Shaping a minibinder against a Knr4/Smi1-like protein

The starting design was an 87-residue minibinder that laid its strands and loops across a Knr4/Smi1-like domain-containing protein from Acinetobacter. Every structure and binding effect described here was computed, not measured.

Target: MPYQNLNIMYDFGPIDVEVIENFEQDKKINFPLSYKNLMTCHNGVQFIENSFEYSDSNNEIGESSIGFCCFGKELGGDHIENCQDQDIYGQDRIVIFGLNGCGDYIGFDYRSDVNNPKVVLMYHDQYIKDQHGQPKLKLVEVSDSFDNFLSLLR

Starting binder: MRNVIVQTKITKEGKVYVTIYVRKDGEPKKEIYKLDEKVDKNKKKLTEEEFKEALSKLPEDVRKRFEFIPKKFTRGWEIVAIDLEER

Folding the sequences together gives this model.
């Protein structure tokens, strides 16, 4: 398991995999297998290793935290269905799966492939313009897969 | 000492929660403190001073149990905590 070396601080426990599969069907995407396995067993997991480095748009090293969103209506959880505000993001095909403590979003970027998303960090307070002049939130690529993203956590 | 993570979360309805993630004797624990305040629902993060004010509203026994340490991430400040009872 790609997350076997990560230490869980907290989770909401196991869930029925059909909950995750219904979300995939509704969004017309396929989650990475390791994410689905992780969330099935450890819904809304919080790892002790909860920070990662990334290259920002200036090729400088940034650091961010992550807490995973949860499926269902768990008390105190960041409910994944409530994290999908595409009008605010200004773009489709980004499925949020985590948040940092600064209000930014960590998401699966399906814009190129509904089966093999990249992991991106989307800034909640910085907008750029799309090709039609409409605002969208700035995002940066963190890793090319969820498994590689897990390897960045420390 | 244990790694402890503190997050202040603002819901779509503007409610403020302080969540403390701890690990005690190998057992995971999440402690959630709902503050009976509302902020602007469009607000996405708190400043460092707003974090400190939110933390000051926690119950006294919680505030005495943890040492709260600000940590700067690239996008802003978060608060981490040391569980003083788990030395």
């Amino acid at each position: 398991m790609p997350y076997q070396n990560l230490n869980i601080m907290y989770d909401f426990g196991p869930i029925d995999v059909e909950v995750i599969e219904n979300f995939e069907q509704d969004k017309k995407i396929n989650f990475p297998l390791s994410y689905k396995n992780l969330m099935t067993c450890h819904n809304g997991v919080q790892f002790i290793e909860n920070s990662f480095e990334y290259s920002d748009s200036n090729n400088e090293i940034g650091e961010s935290s992550i807490g995973f969103c949860c499926f269902g209506k768990e008390l105190g959880g960041d409910h994944i269905e409530n994290c999908q505000d595409q009008d605010i993001y200004g773009q489709d095909r980004i499925v949020i799966f985590g948040l940092n403590g600064c209000g930014d979003y960590i998401g699966f970027d399906y814009r190129s492939d509904v089966n093999n998303p990249k992991v991106v960090l989307m800034y909640h307070d910085q907008y750029i313009k799309d090709q039609h002049g409409q605002p969208k939130l700035k995002l940066v690529e963190v890793s090319d897969s969820f498994d590689n993203f897990l390897s960045l956590l420390r | 000492m244990r790694n402890v993570i503190v997050q202040t979360k603002i819901t779509k309805e503007g409610k403020v929660y302080v969540t403390i993630y701890v690990r005690k004797d190998g057992e995971p624990k999440k402690e959630i403190y709902k503050l009976d305040e509302k902020v602007d629902k469009n607000k996405k993060k708190l400043t460092e001073e707003e974090f400190k004010e939110a933390l000051s509203k926690l119950p006294e026994d919680v505030r005495k149990r943890f040492e709260f340490i600000p940590k700067k991430f690239t996008r802003g400040w978060e608060i981490v905590a040391i569980d003083l009872e788990e030395r």

The binder's first three strands met the target's loops around M9, Y10 and D78, while strands 4 and 5 lay against target E63 and S65. Each design was made from the best so far, the incumbent, and compared with it. Residues belong to the binder unless marked as the target's.

The first design combined K71->R and R75->Q. K71, on strand 4, had formed a salt bridge with target E63, and loop residue R75 with target D104 and D125. Predicted affinity worsened sharply. No reliable pose emerged; removing a positive charge beside those aspartates may have contributed.

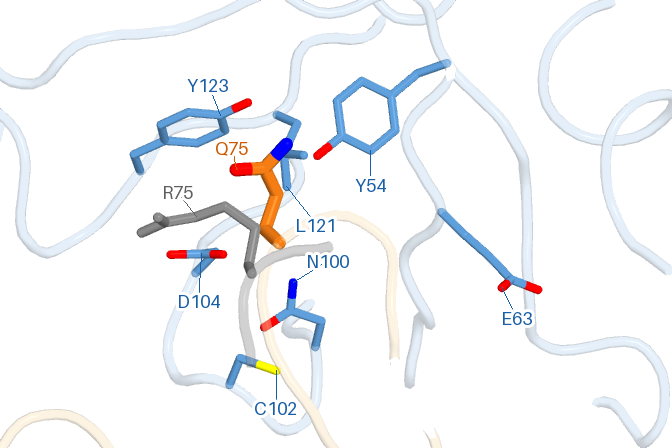
R75->Q on the earlier pose near target D104 and Y123, with the old side chain gray, the new one orange and target residues blue. Here and below, any dashes link polar atoms that lie close in one sampled model; a bond that most other predictions lack is treated as absent in the text.

Next came K9->H and R75->K. K9, on strand 1, had paired with target D78, and R75 with target D104 and D125. This sequence was predicted to bind far more tightly and became the incumbent. H9 lay against target G76, G77 and D78, hydrogen-bonding to the G76 backbone, while K75 kept the salt bridges. A compact ring may suit this loop, where glycines leave the backbone accessible, but neither change was tested alone.

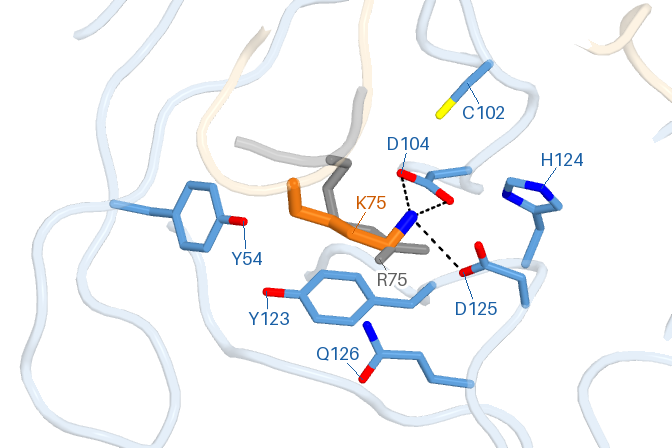
R75->K beside target D104, Y123 and D125.

K30->R and K45->R followed. K30, on strand 3, had touched target Y10 and L75; loop residue K45 had bridged to target D78 and rested on target L99 and G101 to G103. The variant bound worse in the prediction. The arginines added hydrogen bonds to target Y10 and N100, but Q7 lost its bond to target Q46, perhaps because the bulkier groups nudged the fit.

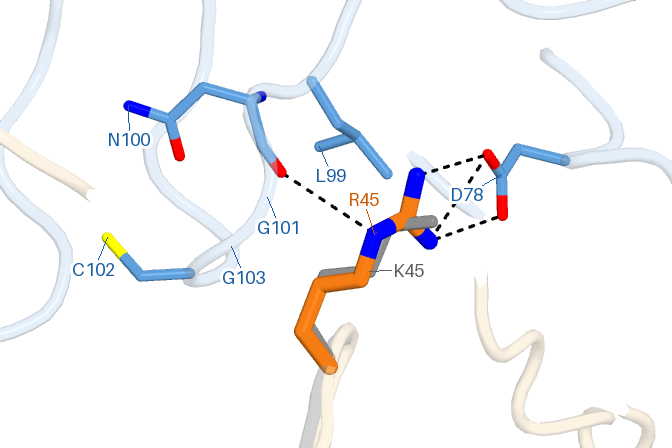
K45->R among target D78, L99 and N100.

Q7->R and F73->L altered strand 1's hydrogen bond to target Q46 and strand 4's packing against target E63 to S65. The modelled complex seemed much more loosely bound. Both new side chains only grazed the target, and K45 lost its salt bridge, suggesting that neither filled its predecessor's place.

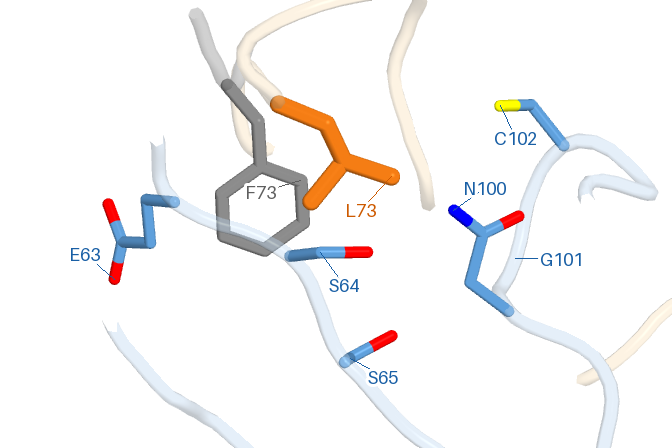
F73->L beside target E63, S64 and S65.

R23->Y, on strand 2, came with K30->A. The old residues had hydrogen-bonded to the target backbone at I8 and L75, respectively. Computed affinity fell steeply. The binder could not be placed with confidence, possibly because those bonds had helped secure this edge of the interface.

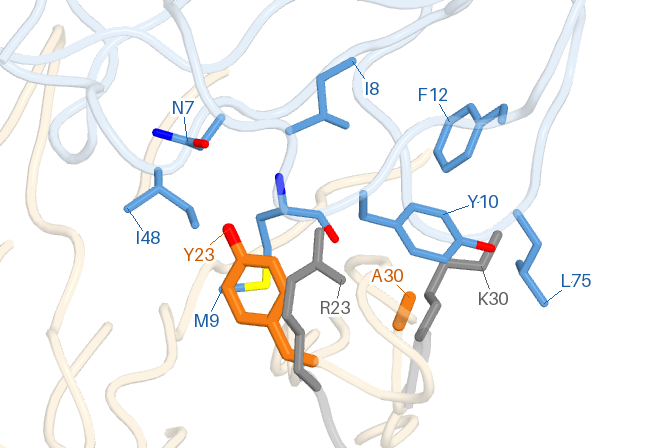
R23->Y and K30->A on the earlier pose near target I8, Y10 and L75.

V22->S and K29->E changed residues on strands 2 and 3 that only brushed target M9 and Y10. The resulting sequence was predicted to bind more tightly, and both changes joined the incumbent. The new side chains stayed just as peripheral, so their own contacts did not explain the gain. Elsewhere, H9 gained a hydrogen bond to target D78 and K71 recovered a bridge to target E63, while K75 lost its bridge to target D104.

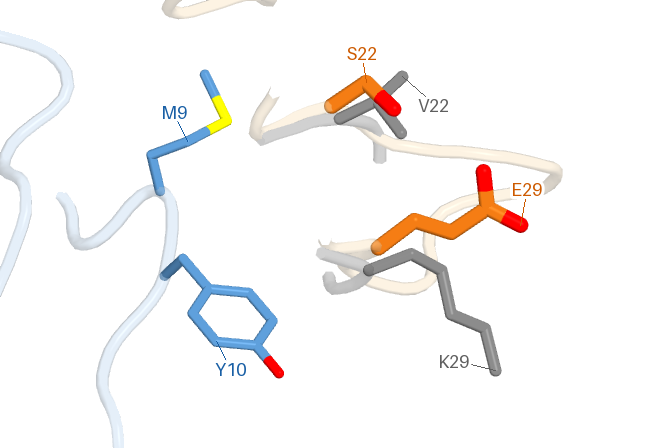
K29->E and V22->S near target M9 and Y10.

Q7->F and E29->Q replaced the partner of target Q46 and a marginal neighbor of target Y10. This variant was computed to bind far worse. The binder shifted, F7 settled against target G67, D78, L99 and N100, and H9 lost its hydrogen bonds. A nonpolar ring cannot supply glutamine's hydrogen bond, which may have encouraged the move.

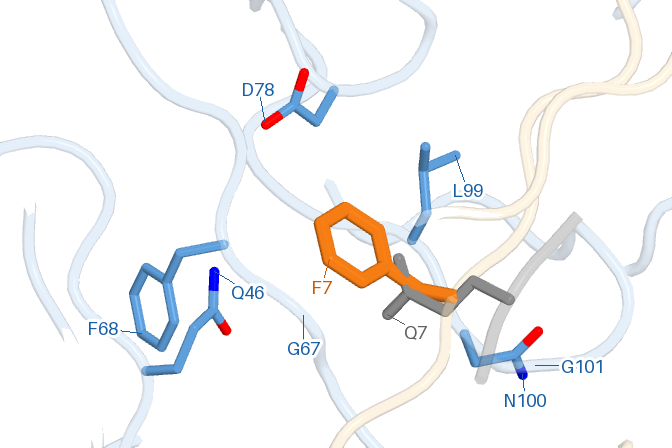
Q7->F near target Q46, G67 and D78, with the old binder laid onto the new pose.

Then came R2->I and E78->H. Loop residue R2 had hydrogen-bonded to target N50 and the backbone of target I48, and E78, on strand 5, to target S65. The predicted complex seemed far looser. There was no dependable pose to inspect, though losing these polar anchors was a plausible cause.

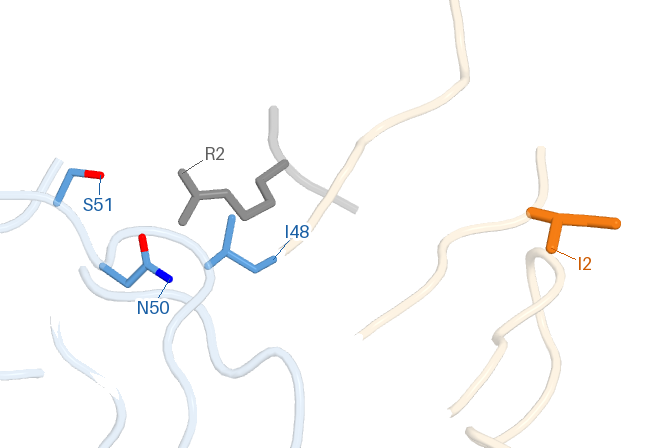
R2->I on the earlier pose beside target I48, N50 and S51.

Q7->F was next paired with K75->R. Q7 had bonded to target Q46, while K75 by now simply rested on target Y123. Expected affinity dropped greatly. R75 bridged to target D104 and D125, but F7 leaned on target G67 and H9 lost its bond to target D78. The bridges apparently could not offset the disturbance along strand 1.

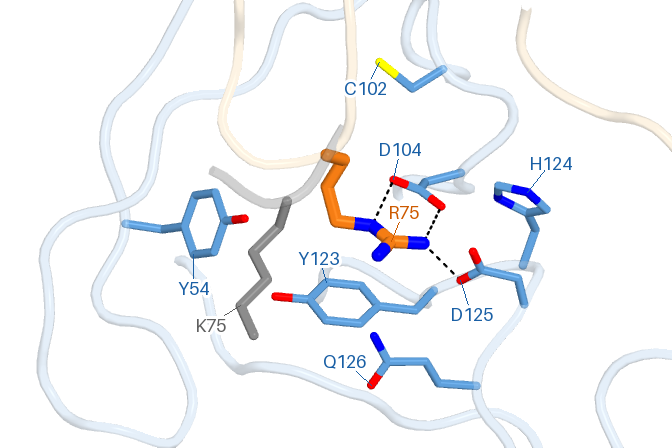
K75->R near target C102, D104, Y123 and D125.

N3->P, at a loop position skimming target M9, accompanied K75->R beside target Y123. This sequence bound more loosely in the model. P3 remained marginal, and R75 bridged to the target aspartates, while R2 lost its bond to target N50 and K71 its bridge. Proline's rigidity or arginine's bulk could have been responsible.

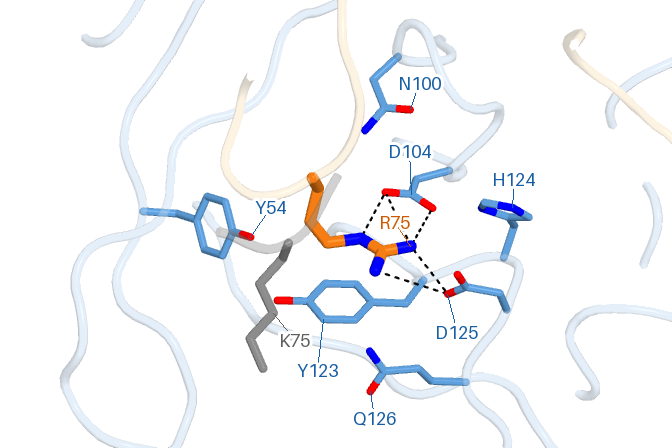
K75->R near target N100, D104 and D125.

M1->G and Q7->F changed a faint contact with target I48 and the bond to target Q46. The variant was predicted to bind much worse. G1 made no lasting contact, and F7 hardly reached target G76 and D78. Large losses with three different companion changes pointed to phenylalanine as a poor fit here.

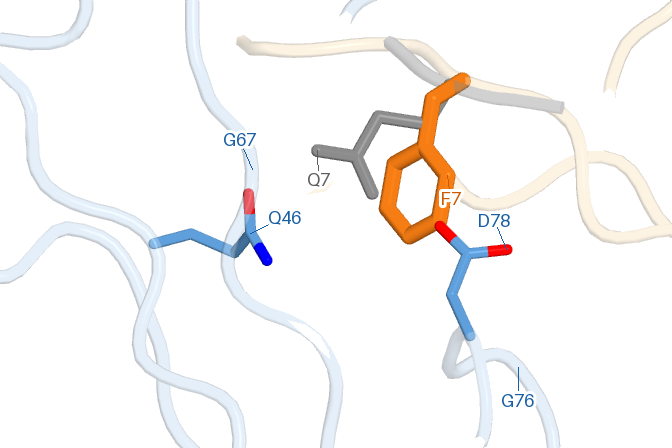
Q7->F near target Q46, G76 and D78.

R2->I and R23->D replaced arginines that had bonded to target I48 and N50, and to target I8, respectively. The computed complex seemed more loosely bound. Neither replacement held a steady contact, probably because both are shorter and neither side chain can donate a hydrogen bond to a backbone carbonyl.

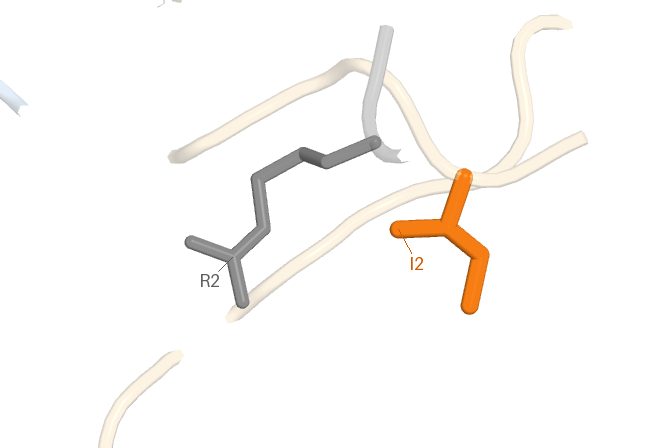
R2->I with the old binder laid onto the new pose and no target residue close enough to draw.

Y21->T came with F73->Y. Y21, on strand 2, had lain against target Y10 and Q46 and bonded to the target G76 backbone; F73 had touched target E63. Predicted affinity worsened. Y73 spread over target S51 and E63 to S65, but T21 touched only target M9 and Y10. Threonine was probably too short to span the loops that tyrosine had linked.

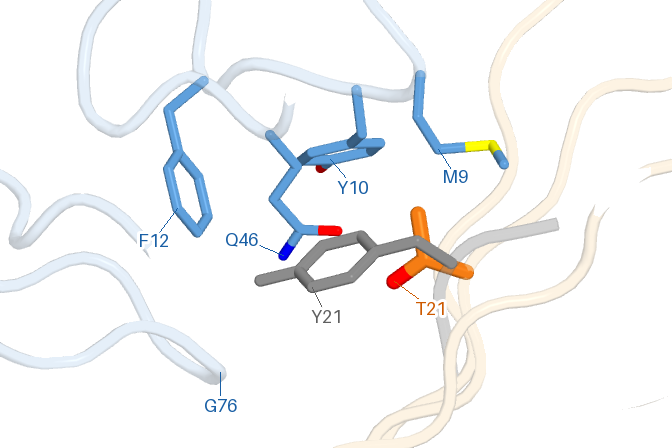
Y21->T among target M9, Y10, Q46 and G76.

R2->I, beside target I48 and N50, was then combined with K44->N. Loop residue K44 had bridged to target D85, bonded to the target N82 backbone and rested on target L99 and Y105. The sequence was expected to bind far more loosely. No trustworthy pose resulted; asparagine lacks the reach and charge that this site seemed to use.

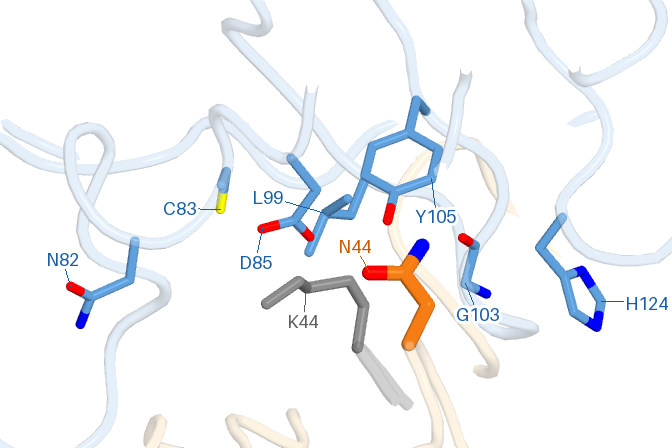
K44->N on the earlier pose near target N82, D85, L99 and Y105.

N42->D and K75->R altered loop residues resting on target I88 and Y123. The variant bound worse in the model. D42 kept its contact and R75 again bridged to the target aspartates, while R2 lost its bond to target N50. Added negative charge may have been unwelcome on this acidic surface, but the contacts did not settle the cause.

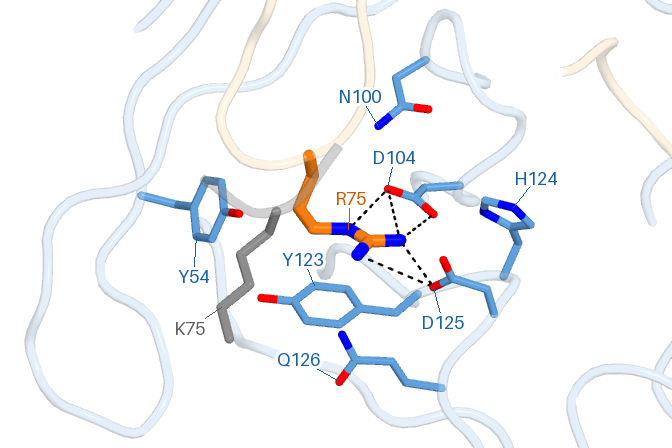
K75->R beside target D104, Y123 and D125.

S22->D, at the fringe of target M9, was also tried with K75->R at target Y123. The modelled complex seemed much looser. D22 stayed peripheral and R75 made its usual bridges, but H9 lost contacts with target G76 and G77, and R2 its bond to target N50. Those indirect losses may have outweighed the bridges.

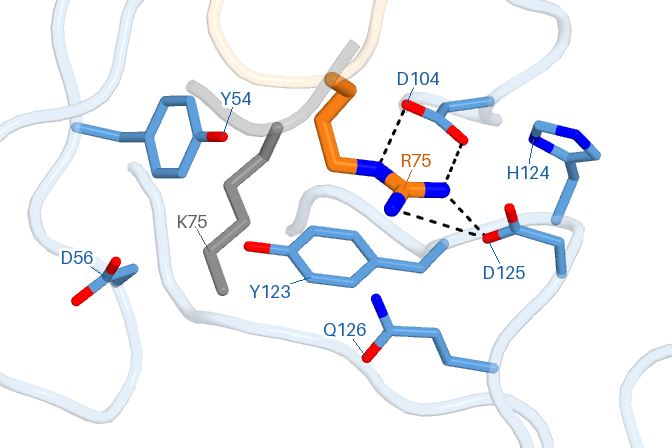
K75->R near target D56, D104 and D125.

R2->I and I5->L changed the partner of target I48 and N50 and a strand 1 residue packed against target M9. Computed affinity worsened markedly. The pose moved, neither new residue kept a stable contact, and strand 3 lost contacts too. Leucine's different branching may have compounded the loss of arginine.

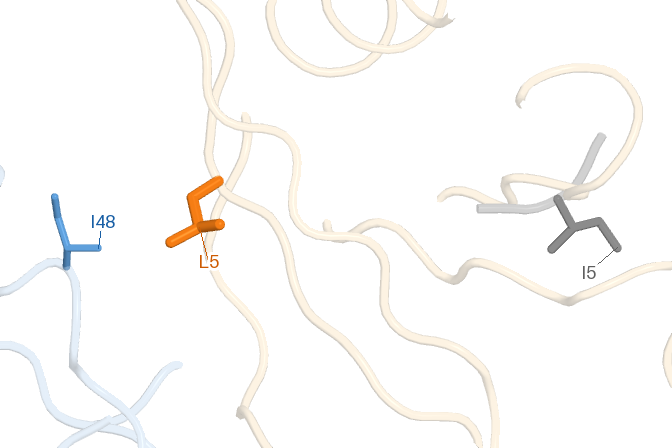
I5->L near target I48, with the old binder laid onto the new pose.

The best design was therefore the sixth, carrying K9->H, V22->S, K29->E and R75->K. It was predicted to bind far better than the start, with a confidently modelled interface.

Final binder: MRNVIVQTHITKEGKVYVTIYSRKDGEPEKEIYKLDEKVDKNKKKLTEEEFKEALSKLPEDVRKRFEFIPKKFTKGWEIVAIDLEER

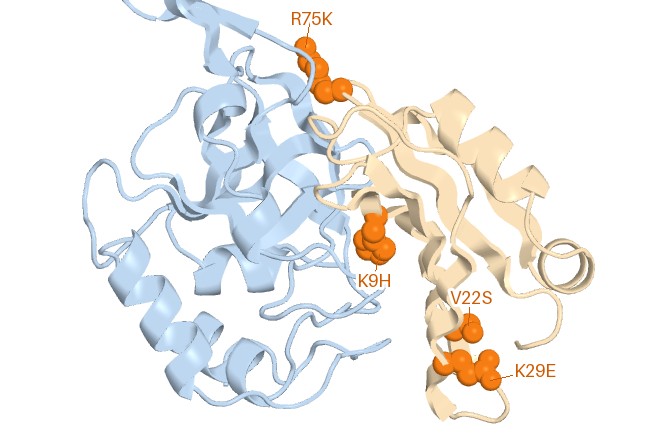
The final complex, with the target pale blue, the binder pale orange and side chains that differ from the start as orange spheres.

Because changes came in pairs, the preferences at single positions remain inferences. The predictions favored hydrogen bonding to the target's loops: arginines at 2 and 23 for target I48, N50 and I8, glutamine at 7 for target Q46, and histidine at 9 and tyrosine at 21 for target G76. They favored lysines at 44, 45 and 71 opposite target D85, D78 and E63, and at 30 and 75 against target Y10 and Y123. I5 and F73 supplied packing, E78 bonded to target S65, and S22 with E29 helped from the margin. The predictions disfavored bulky residues at 7, isoleucine at 2, and shortening the long polar anchors. Every return to arginine at 75 also fared worse despite its salt bridges, so the predictions favored preserving contacts across the whole interface over adding them at one site.